Side-chain variants of an antibody Fv against a dienelactone hydrolase domain-containing protein

A surface that mixes charged and aliphatic side chains poses a chemical problem: a binder must cover the nonpolar groups while replacing the water it strips from the polar ones. The site considered here, on a dienelactone hydrolase domain-containing protein from Verrucomicrobiota, presents such a mixture across a helix, a strand and nearby loops. All structures are computed, and every statement about binding rests on a prediction for the interface rather than on a measurement.

Target sequence: MDLTRIYLTGNSMGGYGSWLWGGNSPEHFAAIAPIVGGIGAGGPKAVTKDLDKWAKNLAKVPVYAFAGAKDKVVPAERSERMVSAIRKAGGKLARIKIYPNEGHGAKRLVISSAEYYEWMFSQKRK

Starting Fv: VH: QITLKESGPTLVKPTQTLTLTCTFSGFSLTEIGTGVSWIRQPPGKALEWLASILYFGRKYNNPSLKSRLTVTKDTSKNQVVLTMTNMDPVDTATYYCARIRYVSLDNLWLDVWGQGTLVTVSS VL: DIQMTQSPSSLSTSVGDRVTITCRASQGISNYLAWYQQKPGKAPKLLIYAANTLHSGVASRFSGSGSGTDFTFTISSLQPEDVATYFCQQSLGGLLTFGQGTKLEIK

Backbone model:
């Protein structure tokens, strides 16, 4: 296994898991790609009290978040808030794509896109 | 129909603080992928971006103007307010507000503009 | 700090001619570029966003292309109502920069 090419990604609960695990222990990953993921425990719309801590940690690793503009389960605002916080903490390469016509099912467009795989696999842990 | 209108003083003395209000209709700053920008244009010169505020509260200021700029929003009133301190004659320009649309935090454009308001800075 | 350089600064051509205006970014900006038209005494009007996407209600004679640092705006057949100043605008990082403008006139 090439330890410089471990990637963290997931959809919905896995998107939350990607934010949580990357937000606490980013050093293991070459890149982190949360898909429609919440940013807190206690429900899909919850916001962690550790947002600034997660942001400082996630500033150390490439991040590309994906959200649906019509997502009523996990509002796109959650990923926008997290990426904005990461950028403020010095993670200037952190990115987000918002699908204007997609809801919570945006995963189907993400995992079918060449962009998602090309970005992720271009990343290498130092 | 989407409209934006700039309001505030048209004559300001050097060193004073300019406050401009953008009042808009046909959209709300509760909408995903929306924001408001302030842009100015000195007579006969290029457009210069000043500041932006996005629907979820993220703010951006033109770094070349340092801390002279403050942008705030009142979502319930459909208003965005720009404050610019320490005005100088070189700040004489037409000031616009415009609606931001975006699909990422790097890909933003201004799809509807206000008519602009000329602000003259002189003694 | 990203600078946008437009060429030419002014242009005079005939009705029916093809018009080409370019913008160059001081660093890579992907396709995060928009084009605006401004007629004298009026606010700018959005024509193109995301480098090549025509805004709703904009005539099909307007088009855009490019990515990275080099971008092109084209009017396929100049009409009298196209007399205006044209601006490009980049948005990388949420910080906006306009080109200095290209003033288009008819001979």
């Amino acid at each position: 296994m090439d330890l410089t090419r471990i990637y963290l990604t997931g959809n919905s609960m896995g998107g939350y898991g990607s934010w949580l695990w990357g937000g606490n222990s980013p050093e293991h990953f070459a890149a982190i790609a949360p898909i429609v993921g919440g940013i807190g425990a206690g429900g899909p719309k919850a916001v962690t009290k550790d947002l600034d801590k997660w942001a400082k940690n996630l500033a150390k690793v490439p991040v590309y978040a994906f959200a649906g503009a019509k997502d009523k389960v996990v509002p796109a605002e959650r990923s926008e808030r997290m990426v904005s916080a990461i950028r403020k903490a010095g993670g200037k390469l952190a990115r987000i794509k918002i699908y204007p016509n997609e809801g919570h099912g945006a995963k189907r467009l993400v995992i079918s896109s060449a962009e998602y795989y090309e970005w992720m696999f271009s990343q290498k842990r130092k | 129909q989407i409209t934006l209108k700039e309001s505030g003083p048209t004559l300001v003395k050097p060193t004073q603080t300019l406050t401009l209000t953008c009042t808009f209709s046909g959209f709300s700053l509760t909408e995903i992928g929306t924001g408001v920008s302030w842009i100015r244009q000195p007579p006969g010169k290029a457009l210069e971006w000043l500041a932006s505020i996005l629907y979820f509260g993220r703010k951006y200021n033109n770094p070349s103007l340092k801390s002279r700029l403050t942008v705030t929003k009142d979502t319930s009133k459909n208003q965005v307010v720009l404050t610019m301190t320490n005005m100088d004659p070189v700040d004489t320009a037409t000031y616009y507000c415009a609606r931001i649309r975006y699909v990422s935090l790097d890909n933003l454009w201004l799809d509807v503009w206000g008519q602009g308001t000329l602000v003259t800075v002189s003694s | 700090d990203i600078q946008m350089t437009q060429s030419p600064s002014s242009l005079s051509t005939s009705v029916g001619d093809r018009v080409t205006i370019t913008c160059r970014a001081s660093q890579g900006i992907s396709n995060y570029l928009a084009w605006y038209q401004q007629k004298p005494g009026k606010a700018p009007k959005l024509l193109i966003y995301a480098a090549n996407t025509l805004h709703s209600g904009v005539a099909s004679r307007f088009s855009g292309s490019g990515s990275g640092t080099d971008f092109t705006f084209t009017i396929s057949s100049l009409q009298p109502e196209d007399v205006a100043t044209y601006f490009c605008q980049q948005s990388l990082g949420g910080l906006l920069t306009f080109g200095q403008g290209t003033k288009l006139e008819i001979k």

Numbering is sequential along each chain, and binder residues are marked VH or VL. Each mutant is made from, and compared with, the best design up to that point, called the parent sequence.

VH V103→T alters a CDR-H3 residue whose backbone hydrogen-bonds to the backbone of target I98. As long as this mutation is included, the Fv is predicted to outbind the parent sequence, and it is carried forward. Threonine keeps the same bond, so the contacts do not explain the gain. Its similar shape and added hydroxyl may suit a partly solvated position.

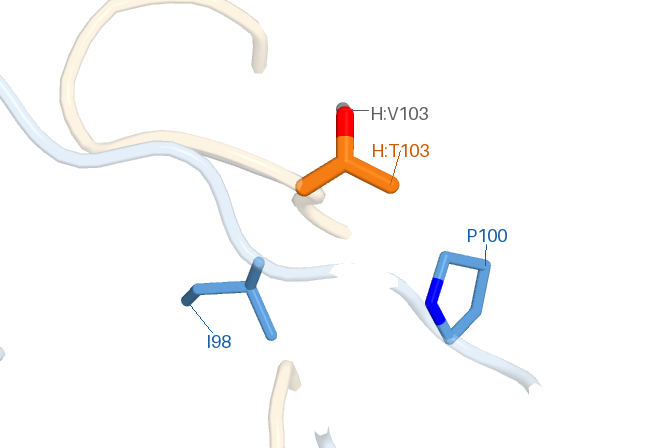
VH V103→T beside target I98 and P100, with the old side chain gray, the new one orange and target residues blue. Only one of the repeated predictions is pictured each time, with dashes for its possible hydrogen bonds; a bond that most other predictions lack is treated as absent in the text.

VH Y102→I replaces a tyrosine that hydrogen-bonds to target E80 and lies against both E80 and I98. Its computed effect is to lower affinity sharply, and the parent sequence stands. The mutant cannot be placed reliably on the target. Isoleucine has neither the hydroxyl nor the broad ring, which probably serve together to bridge helix and strand.

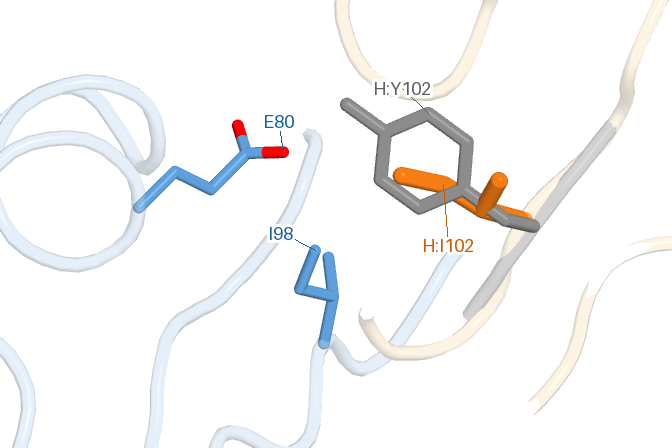
VH Y102→I, superposed on the parent pose, with target E80 and I98.

VH Y102→R and VH L105→F change that same tyrosine and a leucine resting on target V83 and I96. Relative to the parent sequence, the pair is predicted to bind far worse and is dropped. No dependable binding geometry emerges. A charge complementary to target E80 is apparently not enough in this combination, although the loss cannot be assigned to either mutation.

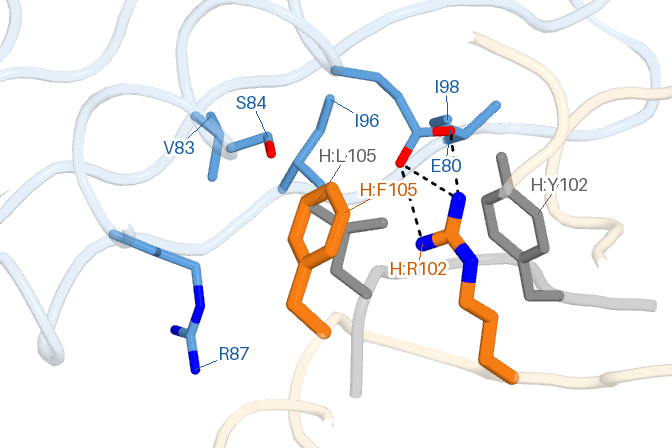
VH Y102→R and VH L105→F with target E80, V83, S84, R87, I96 and I98.

VH S104→I enlarges a residue that only grazes target I96. With this mutation present, the Fv is expected to fall far short of the parent sequence, so serine stays. The modelled complex is too uncertain to give contacts. A bulky, branched side chain may crowd the target strand or distort CDR-H3.

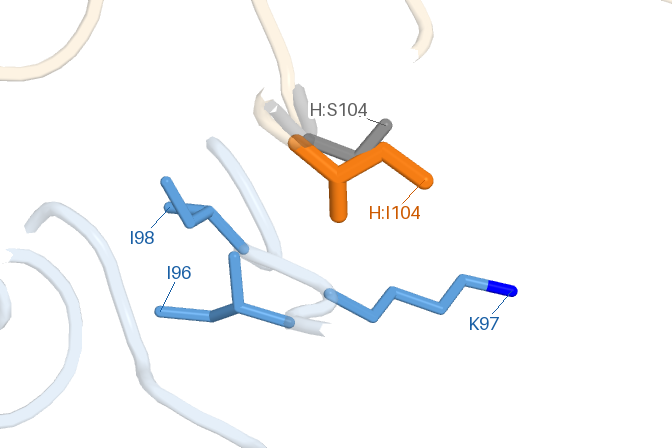
VH S104→I, superposed on the parent pose, with target I96, K97 and I98.

VH L105→Q puts an amide where leucine meets target V83 and I96. The mutation leaves predicted affinity about unchanged and is not adopted. Glutamine still touches target I96 and hydrogen-bonds to both the backbone and side chain of target E80. These bonds plausibly just offset the lost contact with target V83 and the cost of desolvating the amide.

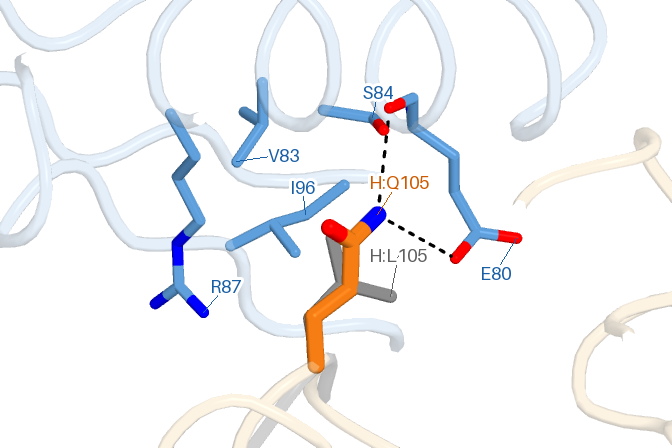
VH L105→Q with target E80, V83, S84, R87 and I96.

VH I32→S shrinks a CDR-H1 residue that leans on target A69. Compared with the parent sequence, the mutant is predicted to bind better, and the mutation is kept. Serine preserves that contact, while VH Y55 gains a hydrogen bond to the backbone of target E77. The smaller residue may let CDR-H2 settle more closely against the helix.

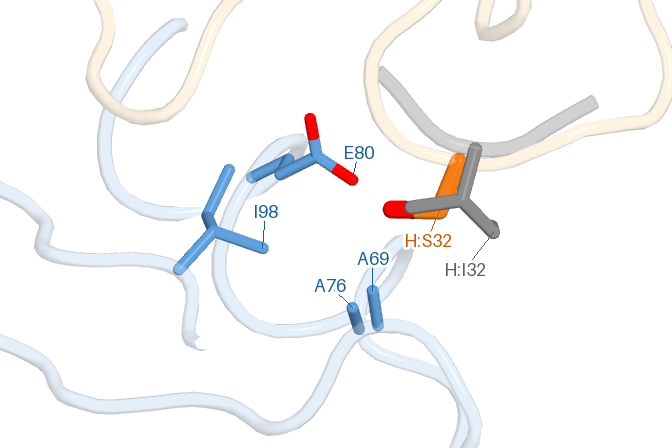
VH I32→S with target A69, A76, E80 and I98.

VH Y55→K replaces the CDR-H2 tyrosine that lies across target E77 and E80, hydrogen-bonding to the backbone of the first and the side chain of the second. As long as it carries this lysine, the Fv is predicted to underperform the parent sequence by a wide margin, so tyrosine is retained. No trustworthy pose is obtained. A flexible cation seems unable to stand in for the ring and hydroxyl, even beside two glutamates.

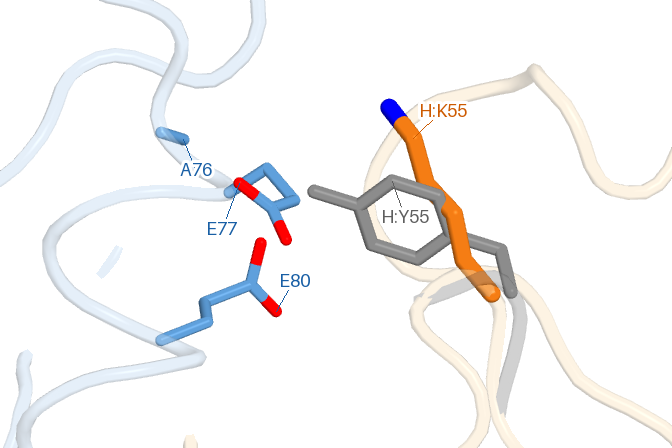
VH Y55→K, superposed on the parent pose, with target A76, E77 and E80.

VL Y32→F removes a hydroxyl from a CDR-L1 residue with no persistent target contact. The computed result is essentially the same affinity, and the parent sequence is kept. Phenylalanine likewise fails to engage the target, which probably explains why the hydroxyl matters little.

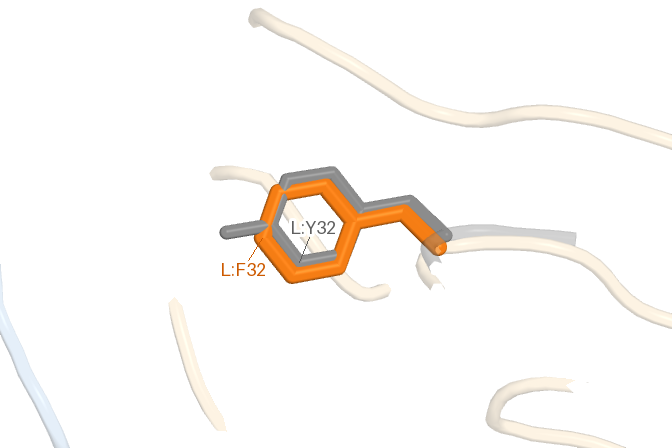
VL Y32→F, with no target residue near enough to be drawn.

VH Y55→S and VH S104→I alter the tyrosine bonded to target E77 and E80 and the serine that brushes target I96. Against the parent sequence, this mutant is expected to bind much more weakly and is set aside. Its position on the target is unresolved. VH S104→I is highly unfavorable alone, so the separate cost of shortening the tyrosine cannot be read from this pair.

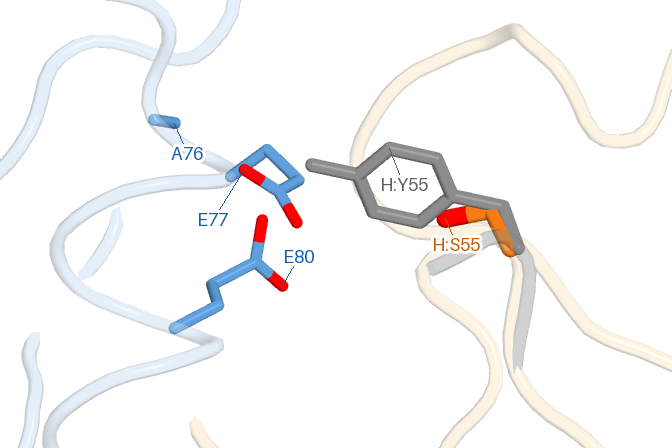
VH Y55→S, superposed on the parent pose, with target A76, E77 and E80.

VH R58→K exchanges a CDR-H2 arginine that hydrogen-bonds to target S84 and sits against the like-charged target K88. With lysine included, the Fv is predicted to track the parent sequence closely, and the mutation is not taken up. Lysine only skims target S84. Losing the bond and packing may be balanced by less repulsion from target K88.

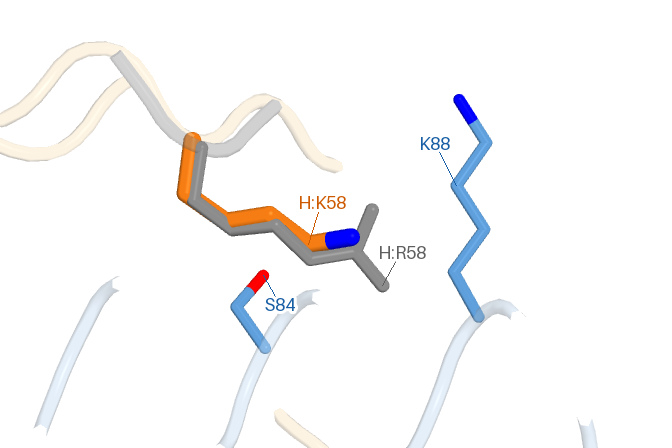
VH R58→K with target S84 and K88.

VH F56→Y and VH R58→G add a hydroxyl to the ring covering target E77, E80, R81 and S84, and remove the arginine beside target S84 and K88. Together they greatly reduce predicted affinity, and neither is retained. Tyrosine keeps the ring's contacts except that with target R81, while glycine makes no lasting contact. The hydroxyl may displace the ring, or glycine may loosen the loop, but the pair does not separate these possibilities.

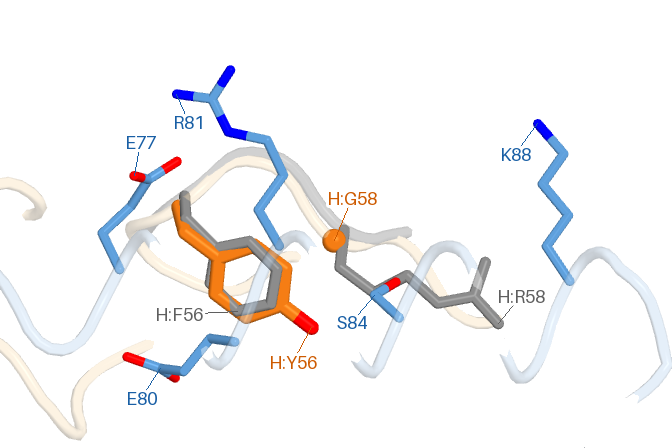
VH F56→Y and VH R58→G with target E77, E80, R81, S84 and K88.

VH R58→A and VL G93→L trim the same arginine and add a side chain at a CDR-L3 position that scarcely reaches target R87. Relative to the parent sequence, the mutant is predicted to bind better, and both mutations are carried forward. Alanine touches target S84 only lightly, and leucine now rests against target R87. Relief of repulsion near target K88 and the new packing could each contribute, but neither mutation is tested alone.

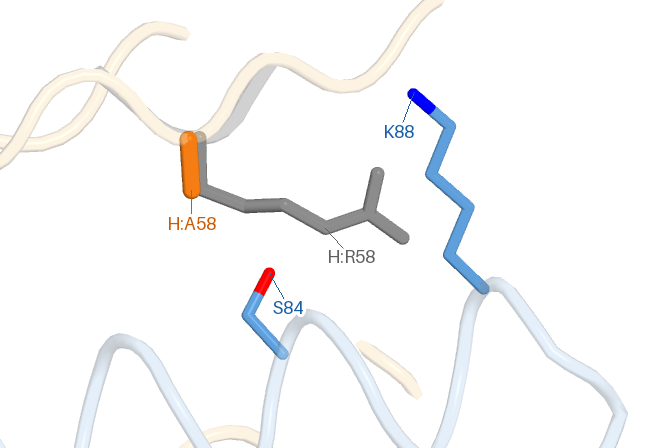
VH R58→A with target S84 and K88.

VH A58→W and VH L105→Q replace the alanine near target S84 and the leucine that contacts target V83 and I96 and bonds through its backbone to target R87. With both included, the Fv is expected to underperform the parent sequence, which is therefore unchanged. Tryptophan covers target S84, A85 and K88. Glutamine keeps the contacts with target I96 and R87 and hydrogen-bonds to target S84 and the E80 backbone. However, it no longer touches target V83, and VH F56 loses target S84. Because glutamine is roughly neutral in an earlier background, crowding by tryptophan, alone or with glutamine, is a plausible cause.

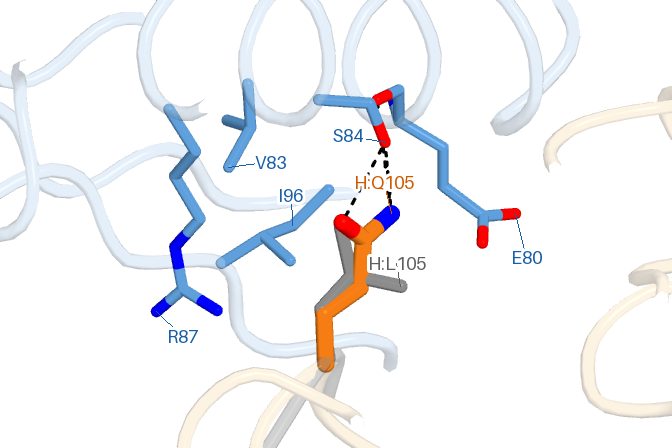
VH L105→Q with target E80, V83, S84, R87 and I96.

VH L105→I moves the branch point of the side chain lying on target V83 and I96. The effect is a large fall in computed affinity, and leucine remains. Isoleucine lies against target R87 instead, without the backbone hydrogen bond or either aliphatic contact. Since glutamine is tolerated here, branching next to the backbone is the likely difficulty.

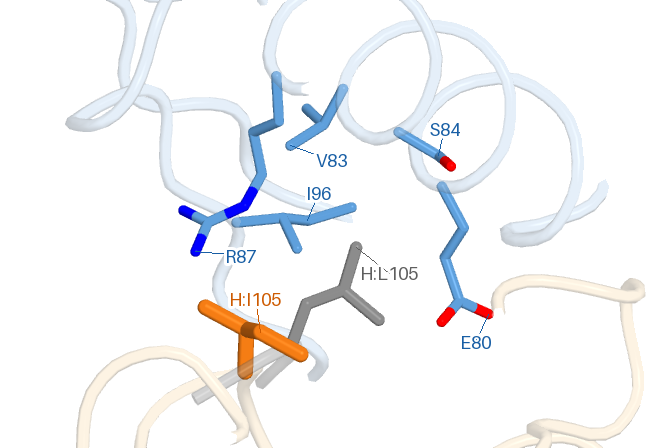
VH L105→I with target E80, V83, S84, R87 and I96.

The best design overall combines VH I32→S, VH R58→A, VH V103→T and VL G93→L. It is predicted to bind far better than the starting Fv, and its interface is modelled with confidence.

Final Fv: VH: QITLKESGPTLVKPTQTLTLTCTFSGFSLTESGTGVSWIRQPPGKALEWLASILYFGAKYNNPSLKSRLTVTKDTSKNQVVLTMTNMDPVDTATYYCARIRYTSLDNLWLDVWGQGTLVTVSS VL: DIQMTQSPSSLSTSVGDRVTITCRASQGISNYLAWYQQKPGKAPKLLIYAANTLHSGVASRFSGSGSGTDFTFTISSLQPEDVATYFCQQSLLGLLTFGQGTKLEIK

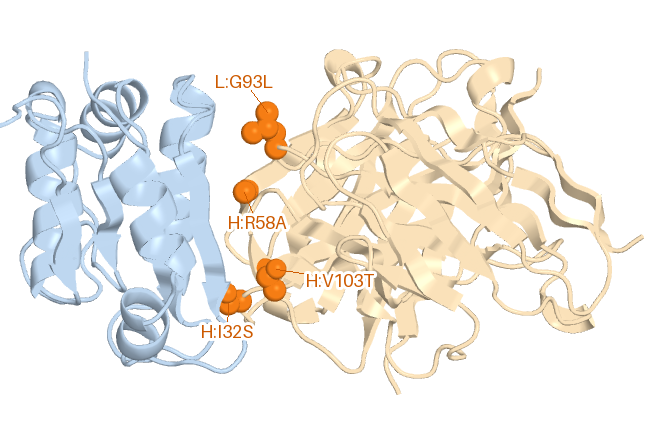
The whole final complex, with the target pale blue, the binder pale orange and side chains that differ from the start as orange spheres.

The predictions favor an aromatic cluster around target E80, with tyrosines at VH 55 and VH 102 supplying both packing and hydrogen bonds, and phenylalanine at VH 56 lying along the helix. At the strand, threonine is preferred to valine at VH 103, whose backbone pairs with target I98. VH 105 accepts leucine or glutamine, both of which reach target I96. Target R87 is held by the VH 105 backbone, by VL L93 and by a salt bridge from VH D106, a position not varied here.

Around this core, the predictions favor serine at VH 32 and VH 104, and alanine at VH 58 together with leucine at VL 93. They disfavor lysine at VH 55 and isoleucine at VH 102, 104 or 105, as well as the tested combinations that place glycine or tryptophan at VH 58. At this site, side-chain shape appears to count for more than added hydrophobicity or complementary charge alone.